User: The target is a ClpX-type ZB domain-containing protein from Clostridia.

Target sequence: MDASRCLRCGNALTPDDTGAHRKLVNRGATAFICVRCLAGFLGVTEPFLREKIEYFRKSGCTLFQLQSSGDL

Starting nanobody, numbered sequentially along the chain: QVQLQESGGGLVQAGGSLRLSCAASGSDSIFIVMGWYRQAPGKQRELVAHSRLYLESEYADSVKGRFTISRDNAKNTVYLQMNSLKPEDTAVYYCNARGLDSLLRILDYWGQGTQVTVSS

Reply: All structures and binding outcomes here are computed predictions, and none has been tested by experiment.

User: The nanobody's Tyr54, in CDR2, rests against the target's Leu24. What does Tyr54→Thr do?

Reply: The mutant is a poorer predicted binder than the starting design, which remains the baseline. Threonine still touches Leu24 and adds a hydrogen bond to its backbone, but that apparently does not make up for losing the broad aromatic ring.

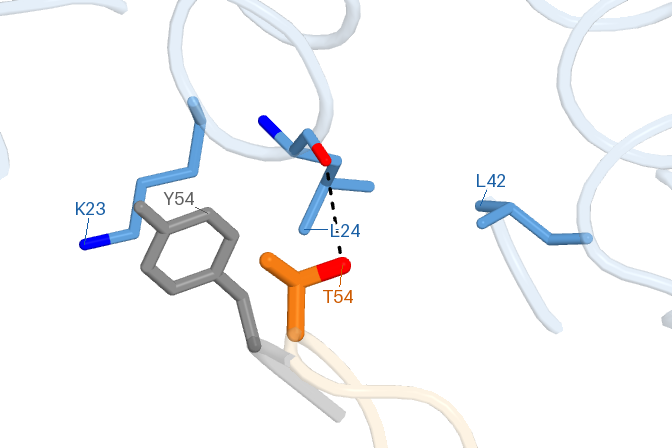
Tyr54→Thr beside the target's Lys23, Leu24 and Leu42, with the old side chain gray, the new one orange and target residues blue. These views use one predicted model apiece and draw its polar contacts as dashes; some don't hold up in repeat predictions, and the text doesn't count them.

User: Next door, Leu55 lies against the target's Leu24 and Lys52. What about Leu55→Ser?

Reply: This is predicted to impair binding severely, and the mutant has no reliable docked position. A small polar side chain probably cannot replace leucine's nonpolar contact with these helical residues.

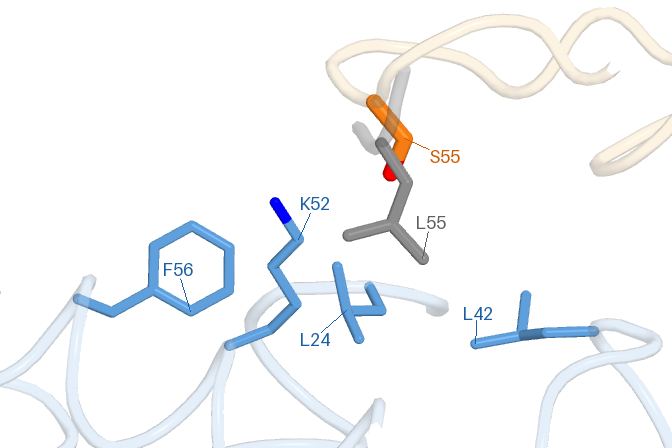
Leu55→Ser, overlaid on the earlier design's pose, with the target's Leu24, Leu42, Lys52 and Phe56.

User: In CDR3, Leu100 contacts the target's Phe41. How does Leu100→Phe fare?

Reply: The predicted effect is negative. The ring reaches the target's Val25 and Ile33 as well as Phe41, but the nanobody's Val33 loses the target's Leu42, and its Leu55 loses Leu24. The extra bulk may shift the binder out of its fit elsewhere.

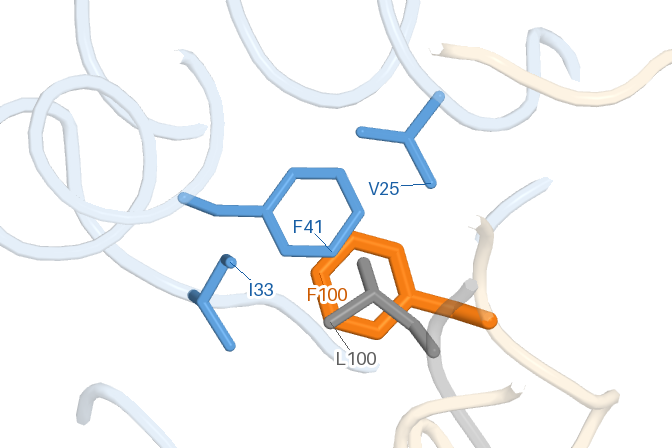
Leu100→Phe with the target's Val25, Ile33 and Phe41.

User: Glu56 in CDR2 forms a salt bridge with the target's Lys52. What happens with Glu56→Val?

Reply: Predicted binding is essentially unchanged, so the baseline stays. Valine makes no lasting contact with the target, suggesting that the salt bridge contributes little, as is common for charge pairs near solvent.

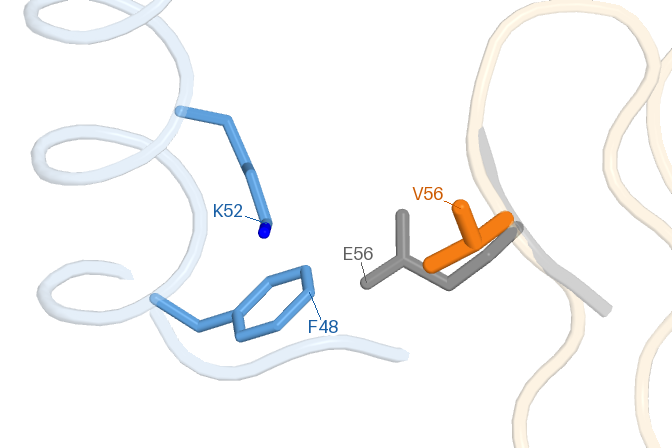
Glu56→Val with the target's Phe48 and Lys52.

User: Back at Leu55, which touches the target's Leu24 and Lys52, what about Leu55→Val?

Reply: It is expected to reduce affinity, though less drastically than serine, and again the pose is uncertain. Valine is nonpolar but shorter, so this position seems to need leucine's reach as well as its greasy character.

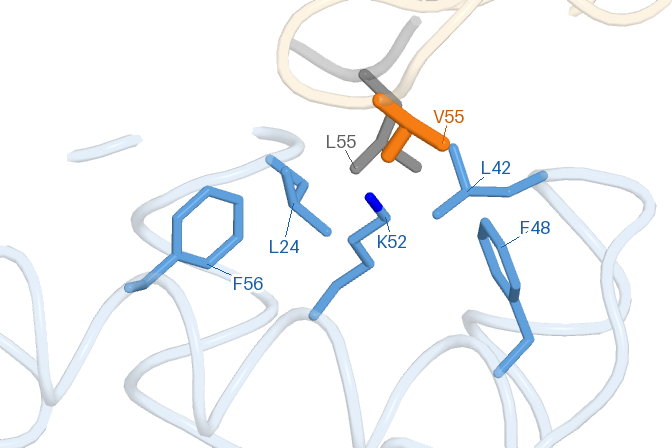
Leu55→Val with the target's Leu24, Leu42, Phe48, Lys52 and Phe56.

User: Ile106 in CDR3 leans on the target's Phe41. What does Ile106→Pro do?

Reply: The predicted effect is neutral, and the swap is not kept. Proline gives up Phe41 and only grazes the target's Arg8, so isoleucine's contact appears dispensable.

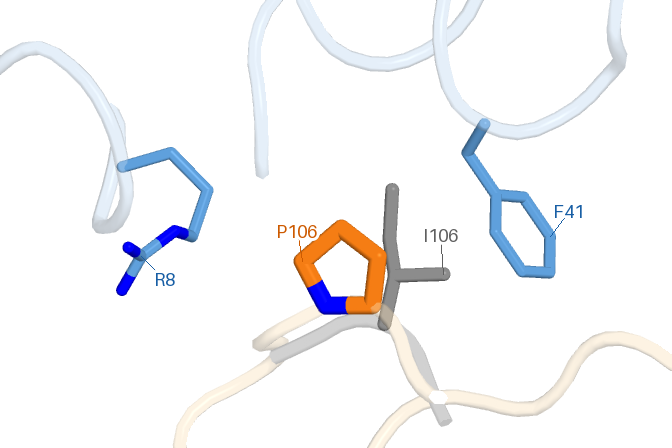
Ile106→Pro with the target's Arg8 and Phe41.

User: Leu104 in CDR3 sits among the target's Leu7, His21, Ala31, Phe32 and Ile33. How about Leu104→Gly?

Reply: This is predicted to improve binding, and it becomes the baseline. The side-chain contacts vanish, but the backbone of Gly104 hydrogen-bonds to the target's Arg8. Meanwhile the nanobody's Leu100 gains the target's Ile33, and Ile106 gains Arg8. Leucine may have been propping the loop away, whereas flexible glycine lets it settle.

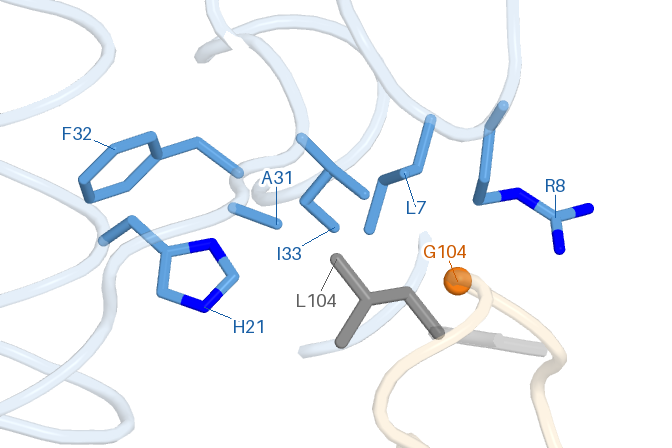
Leu104→Gly with the target's Leu7, Arg8, His21, Ala31, Phe32 and Ile33.

User: What about Glu58→Gln in CDR2 with Gly99→Asn and Leu103→Gly in CDR3? On the target, Glu58 brushes Gly43, Gly99 brushes Phe41, and Leu103 brushes Met1 and Leu7.

Reply: The mutant is a better predicted binder, and all three swaps join the baseline. Gln58 and Asn99 keep the same faint contacts, while Gly103 grazes only Leu7. These contacts do not explain the gain, and no single swap can be credited.

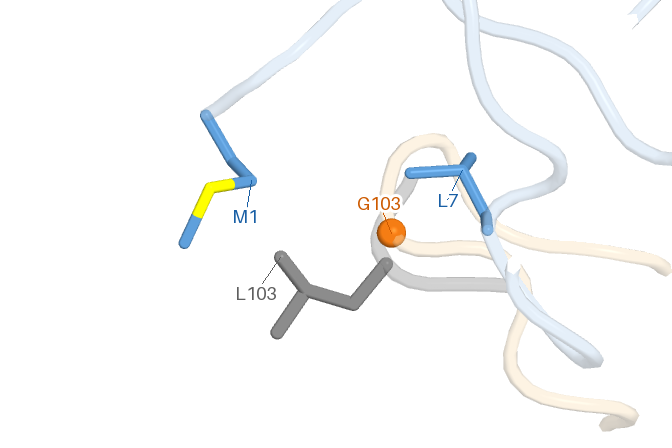
Leu103→Gly with the target's Met1 and Leu7.

User: Gly104 now offers its backbone to the target's Arg8. What does Gly104→Ala do?

Reply: It is expected to reduce affinity. Alanine keeps the hydrogen bond and adds contact with the target's Leu7 and Arg8, so lost contacts are not the explanation. Even a methyl group may crowd the loop or restrict a backbone shape that glycine allows.

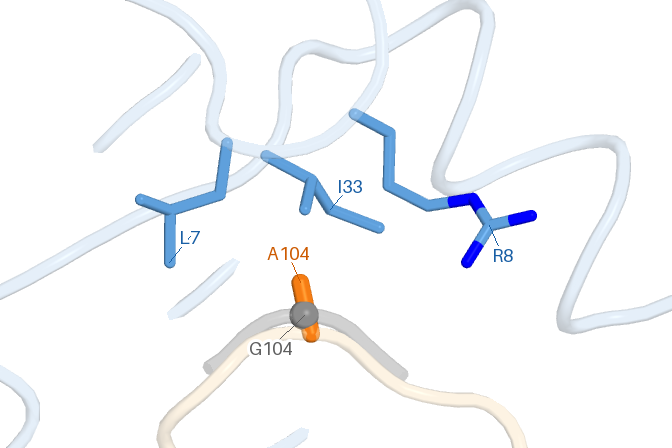
Gly104→Ala with the target's Leu7, Arg8 and Ile33.

User: Arg98 in CDR3 lies against the target's Phe41 and hydrogen-bonds to its backbone. And Arg98→Pro?

Reply: The predicted effect is strongly negative. Proline still touches Phe41 but cannot donate the hydrogen bond. Losing that anchor is a likely cause, and proline's rigid ring may also distort the base of the loop.

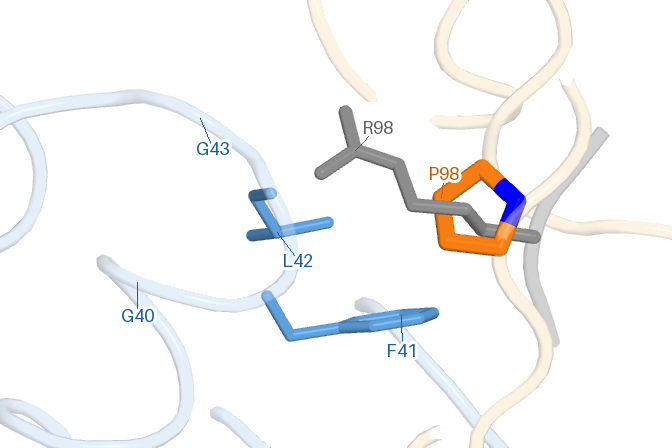
Arg98→Pro with the target's Gly40, Phe41, Leu42 and Gly43.

User: Gly103 only skims the target's Leu7. How does Gly103→Asn compare?

Reply: Predicted binding stays about level, and glycine is retained. Asparagine skims Leu7 in the same way, so this position seems to have room that its neighbor at 104 lacks.

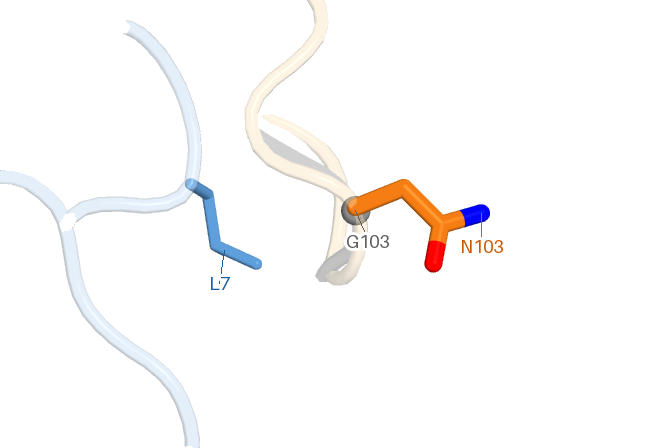
Gly103→Asn with the target's Leu7.

User: Take Ile32→Tyr, Asn99→Arg and Ile106→Leu together. Ile32, in CDR1, contacts the target's Val25 and Phe41, Asn99 grazes Phe41, and Ile106 contacts Arg8 and Phe41. What follows?

Reply: This is a far poorer predicted binder, with no dependable pose. Tyrosine and arginine both add bulk near Phe41 and might overcrowd it, but the three swaps cannot be judged separately.

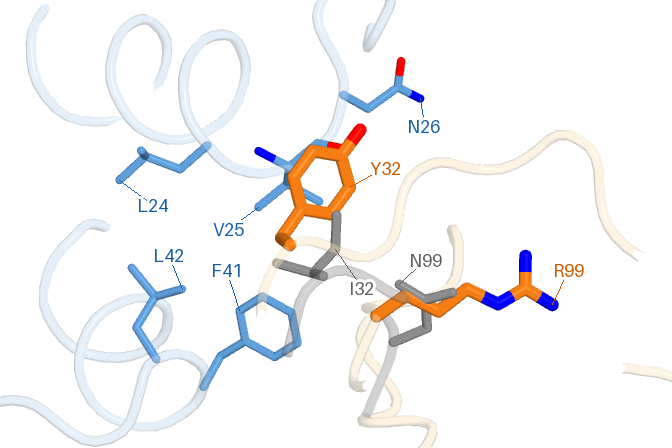
Ile32→Tyr and Asn99→Arg with the target's Leu24, Val25, Asn26, Phe41 and Leu42.

User: What about Ile32→Ala, Arg98→Ser and Gly104→Ile? Ile32 touches the target's Val25 and Phe41, while Arg98 hydrogen-bonds to Phe41 and Gly104 to Arg8.

Reply: Together they are expected to reduce affinity sharply. Ala32 keeps both partners, Ser98 touches Phe41, and Ile104 meets the target's Leu7, Arg8 and Ile33, but both hydrogen bonds disappear. The nanobody's Tyr54 gains the target's Lys23 and Phe56, while its Val33 loses Leu42 and Ile106 loses Arg8. The result fits the single swaps at 98 and 104, without isolating a cause.

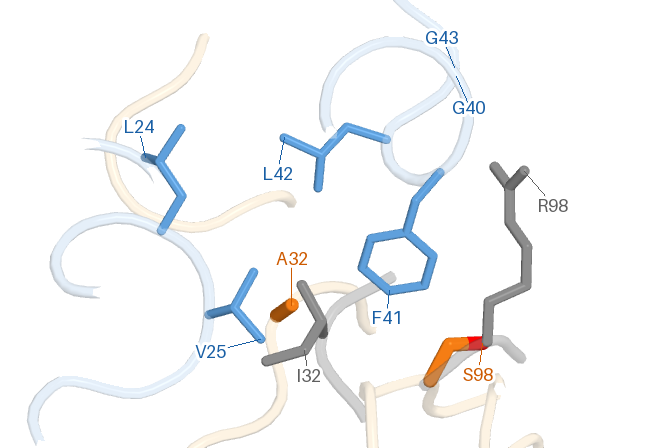
Ile32→Ala and Arg98→Ser with the target's Leu24, Val25, Gly40, Phe41, Leu42 and Gly43.

User: In the baseline, the nanobody's Arg52 in CDR2 rests on the target's Leu42. What does Arg52→Ile do?

Reply: It is expected to enhance affinity and is carried into the baseline. Isoleucine itself only brushes the target's Leu42 and Val44. However, the nanobody's Glu56 now meets Phe48, Gln58 meets Val44, and Arg98 adds a hydrogen bond to the backbone of Leu42. Removing a long, charged side chain probably lets these neighbors approach a largely nonpolar patch.

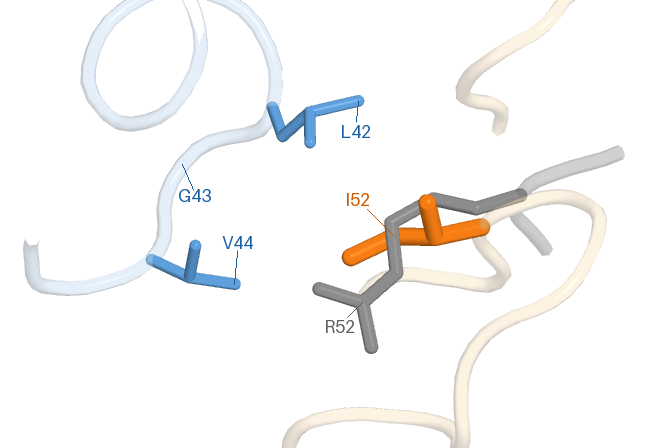
Arg52→Ile with the target's Leu42, Gly43 and Val44.

User: Asp101 in CDR3 has no persistent contact with the target. How about Asp101→Thr?

Reply: It makes no real difference to predicted binding and is not adopted. Threonine also stays clear of the target, so the charge here seems unimportant.

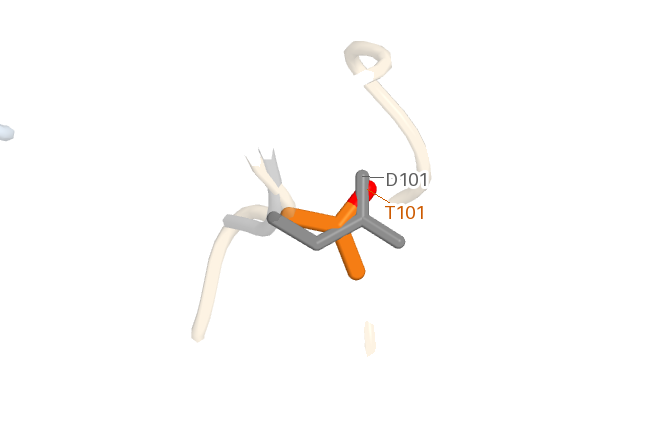
Asp101→Thr, with no target residue near enough to show.

User: Ser102 in CDR3 lightly touches the target's Leu7 and Ala31. And Ser102→Thr?

Reply: Expected affinity holds steady, and serine stays. Threonine makes the same glancing contacts, so its extra methyl group apparently finds nothing to fill.

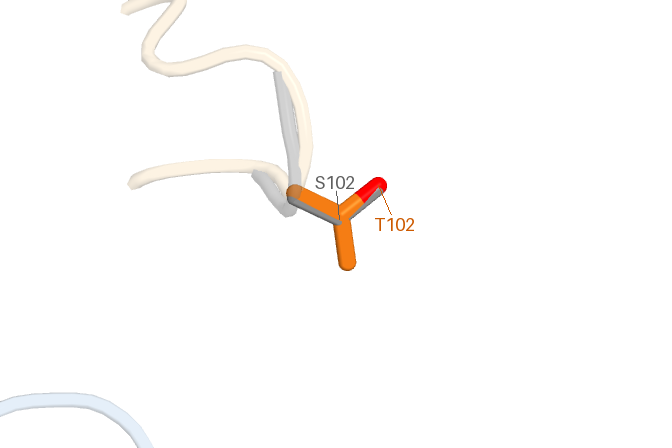
Ser102→Thr, with no target residue close enough to be drawn.

User: Consider Leu100→Tyr, Gly104→Ser and Arg105→Asn. Leu100 contacts the target's Val25, Ile33 and Phe41, Gly104 hydrogen-bonds to Arg8, and Arg105 grazes Arg8. What is the result?

Reply: The combination is predicted to impair binding greatly. Tyr100 keeps leucine's partners, but Ser104 trades the hydrogen bond for contact with Leu7, and Asn105 loses touch with the target. Arg98 also loses its bond to the target's Leu42. This echoes the earlier costs of a ring at 100 and a side chain at 104, though the blame cannot be divided.

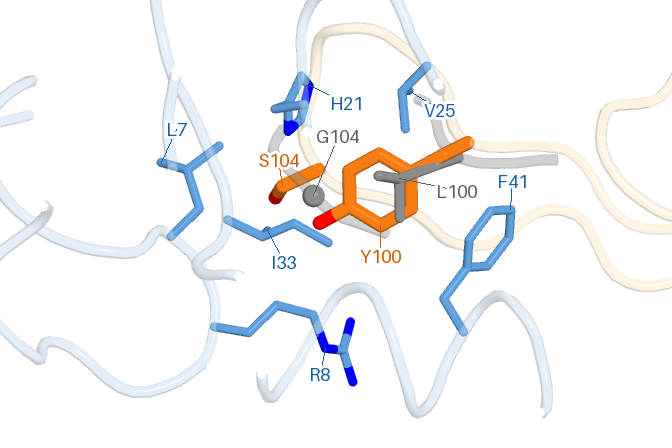
Leu100→Tyr and Gly104→Ser with the target's Leu7, Arg8, His21, Val25, Ile33 and Phe41.

User: What about Glu56→Met, Gly103→Met and Ile106→Ala? Glu56 touches the target's Phe48 and pairs with Lys52, Gly103 skims Leu7, and Ile106 contacts Arg8 and Phe41.

Reply: The predicted effect is negative. Met56 only grazes Lys52, Met103 still skims Leu7, and Ala106 keeps just Phe41. Tyr54 gains the target's Lys23, but Gln58 loses Val44 and Arg98 loses its bond to Leu42. Each position tolerated a different swap alone in earlier baselines, so small losses may be adding up.

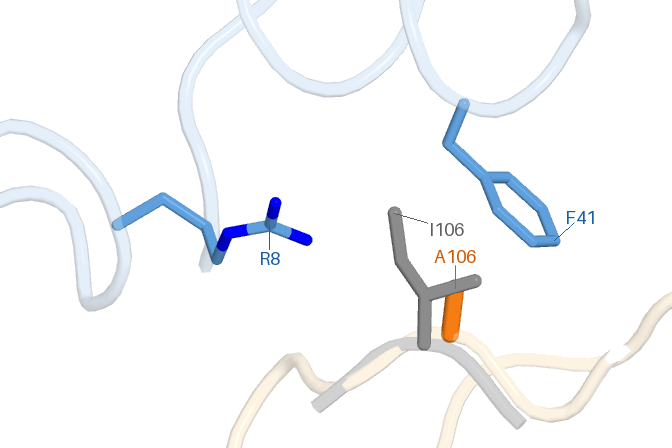
Ile106→Ala with the target's Arg8 and Phe41.

User: Asp108 in CDR3 makes no stable contact with the target. What does Asp108→Ser do?

Reply: Predicted binding is much the same, so the baseline stands. Serine does not engage the target either, which probably explains the indifference.

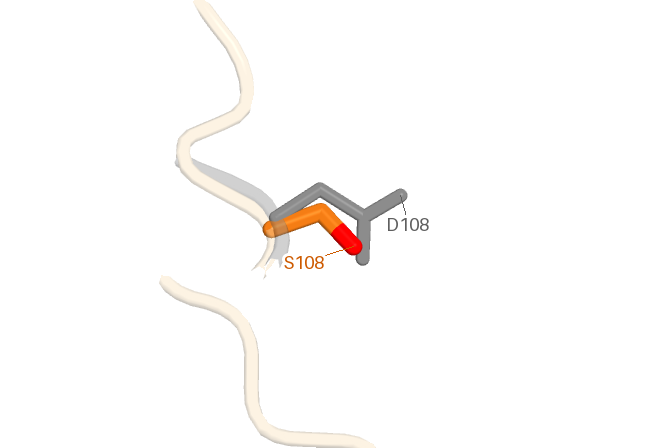
Asp108→Ser, with no target residue within drawing range.

User: Which design comes out best overall?

Reply: The one carrying Arg52→Ile, Glu58→Gln, Gly99→Asn, Leu103→Gly and Leu104→Gly. It is a far better predicted binder than the start, with a confidently modelled interface.

Its sequence is: QVQLQESGGGLVQAGGSLRLSCAASGSDSIFIVMGWYRQAPGKQRELVAHSILYLESQYADSVKGRFTISRDNAKNTVYLQMNSLKPEDTAVYYCNARNLDSGGRILDYWGQGTQVTVSS

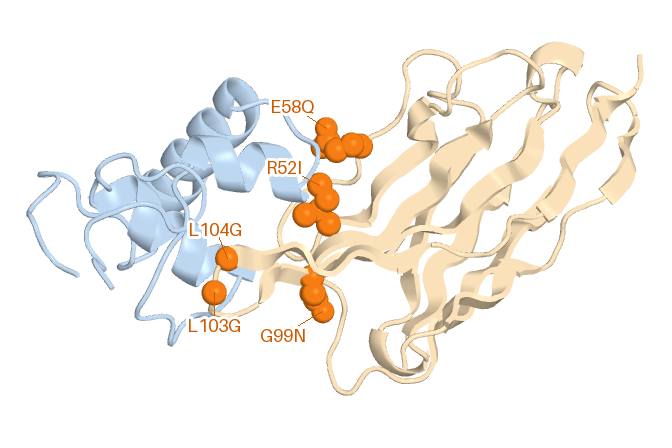
The final complex, with the target pale blue, the nanobody pale orange and side chains that differ from the start as orange spheres.

User: What does this target want from a binder?

Reply: The predictions favor close, mostly nonpolar coverage around the target's Phe41, supplied by the nanobody's Ile32, Leu100 and Ile106, with its Val33 against the target's Leu42. Arginine at 98 secures this area through hydrogen bonds to the backbone of Phe41 and Leu42. In CDR2, they favor tyrosine at 54 against the target's Leu24, leucine at 55 against the target's Leu24, Lys52 and Phe56, and isoleucine over arginine at 52. At 104 they favor glycine, whose backbone bonds to the target's Arg8.

Positions 56, 101, 102, 103, 106 and 108 each tolerate the single swap tried, though combined changes can be costly. The predictions argue against shortening Tyr54 or Leu55, replacing Arg98, putting an aromatic ring at 100, or giving 104 a side chain, even when such a swap adds contacts.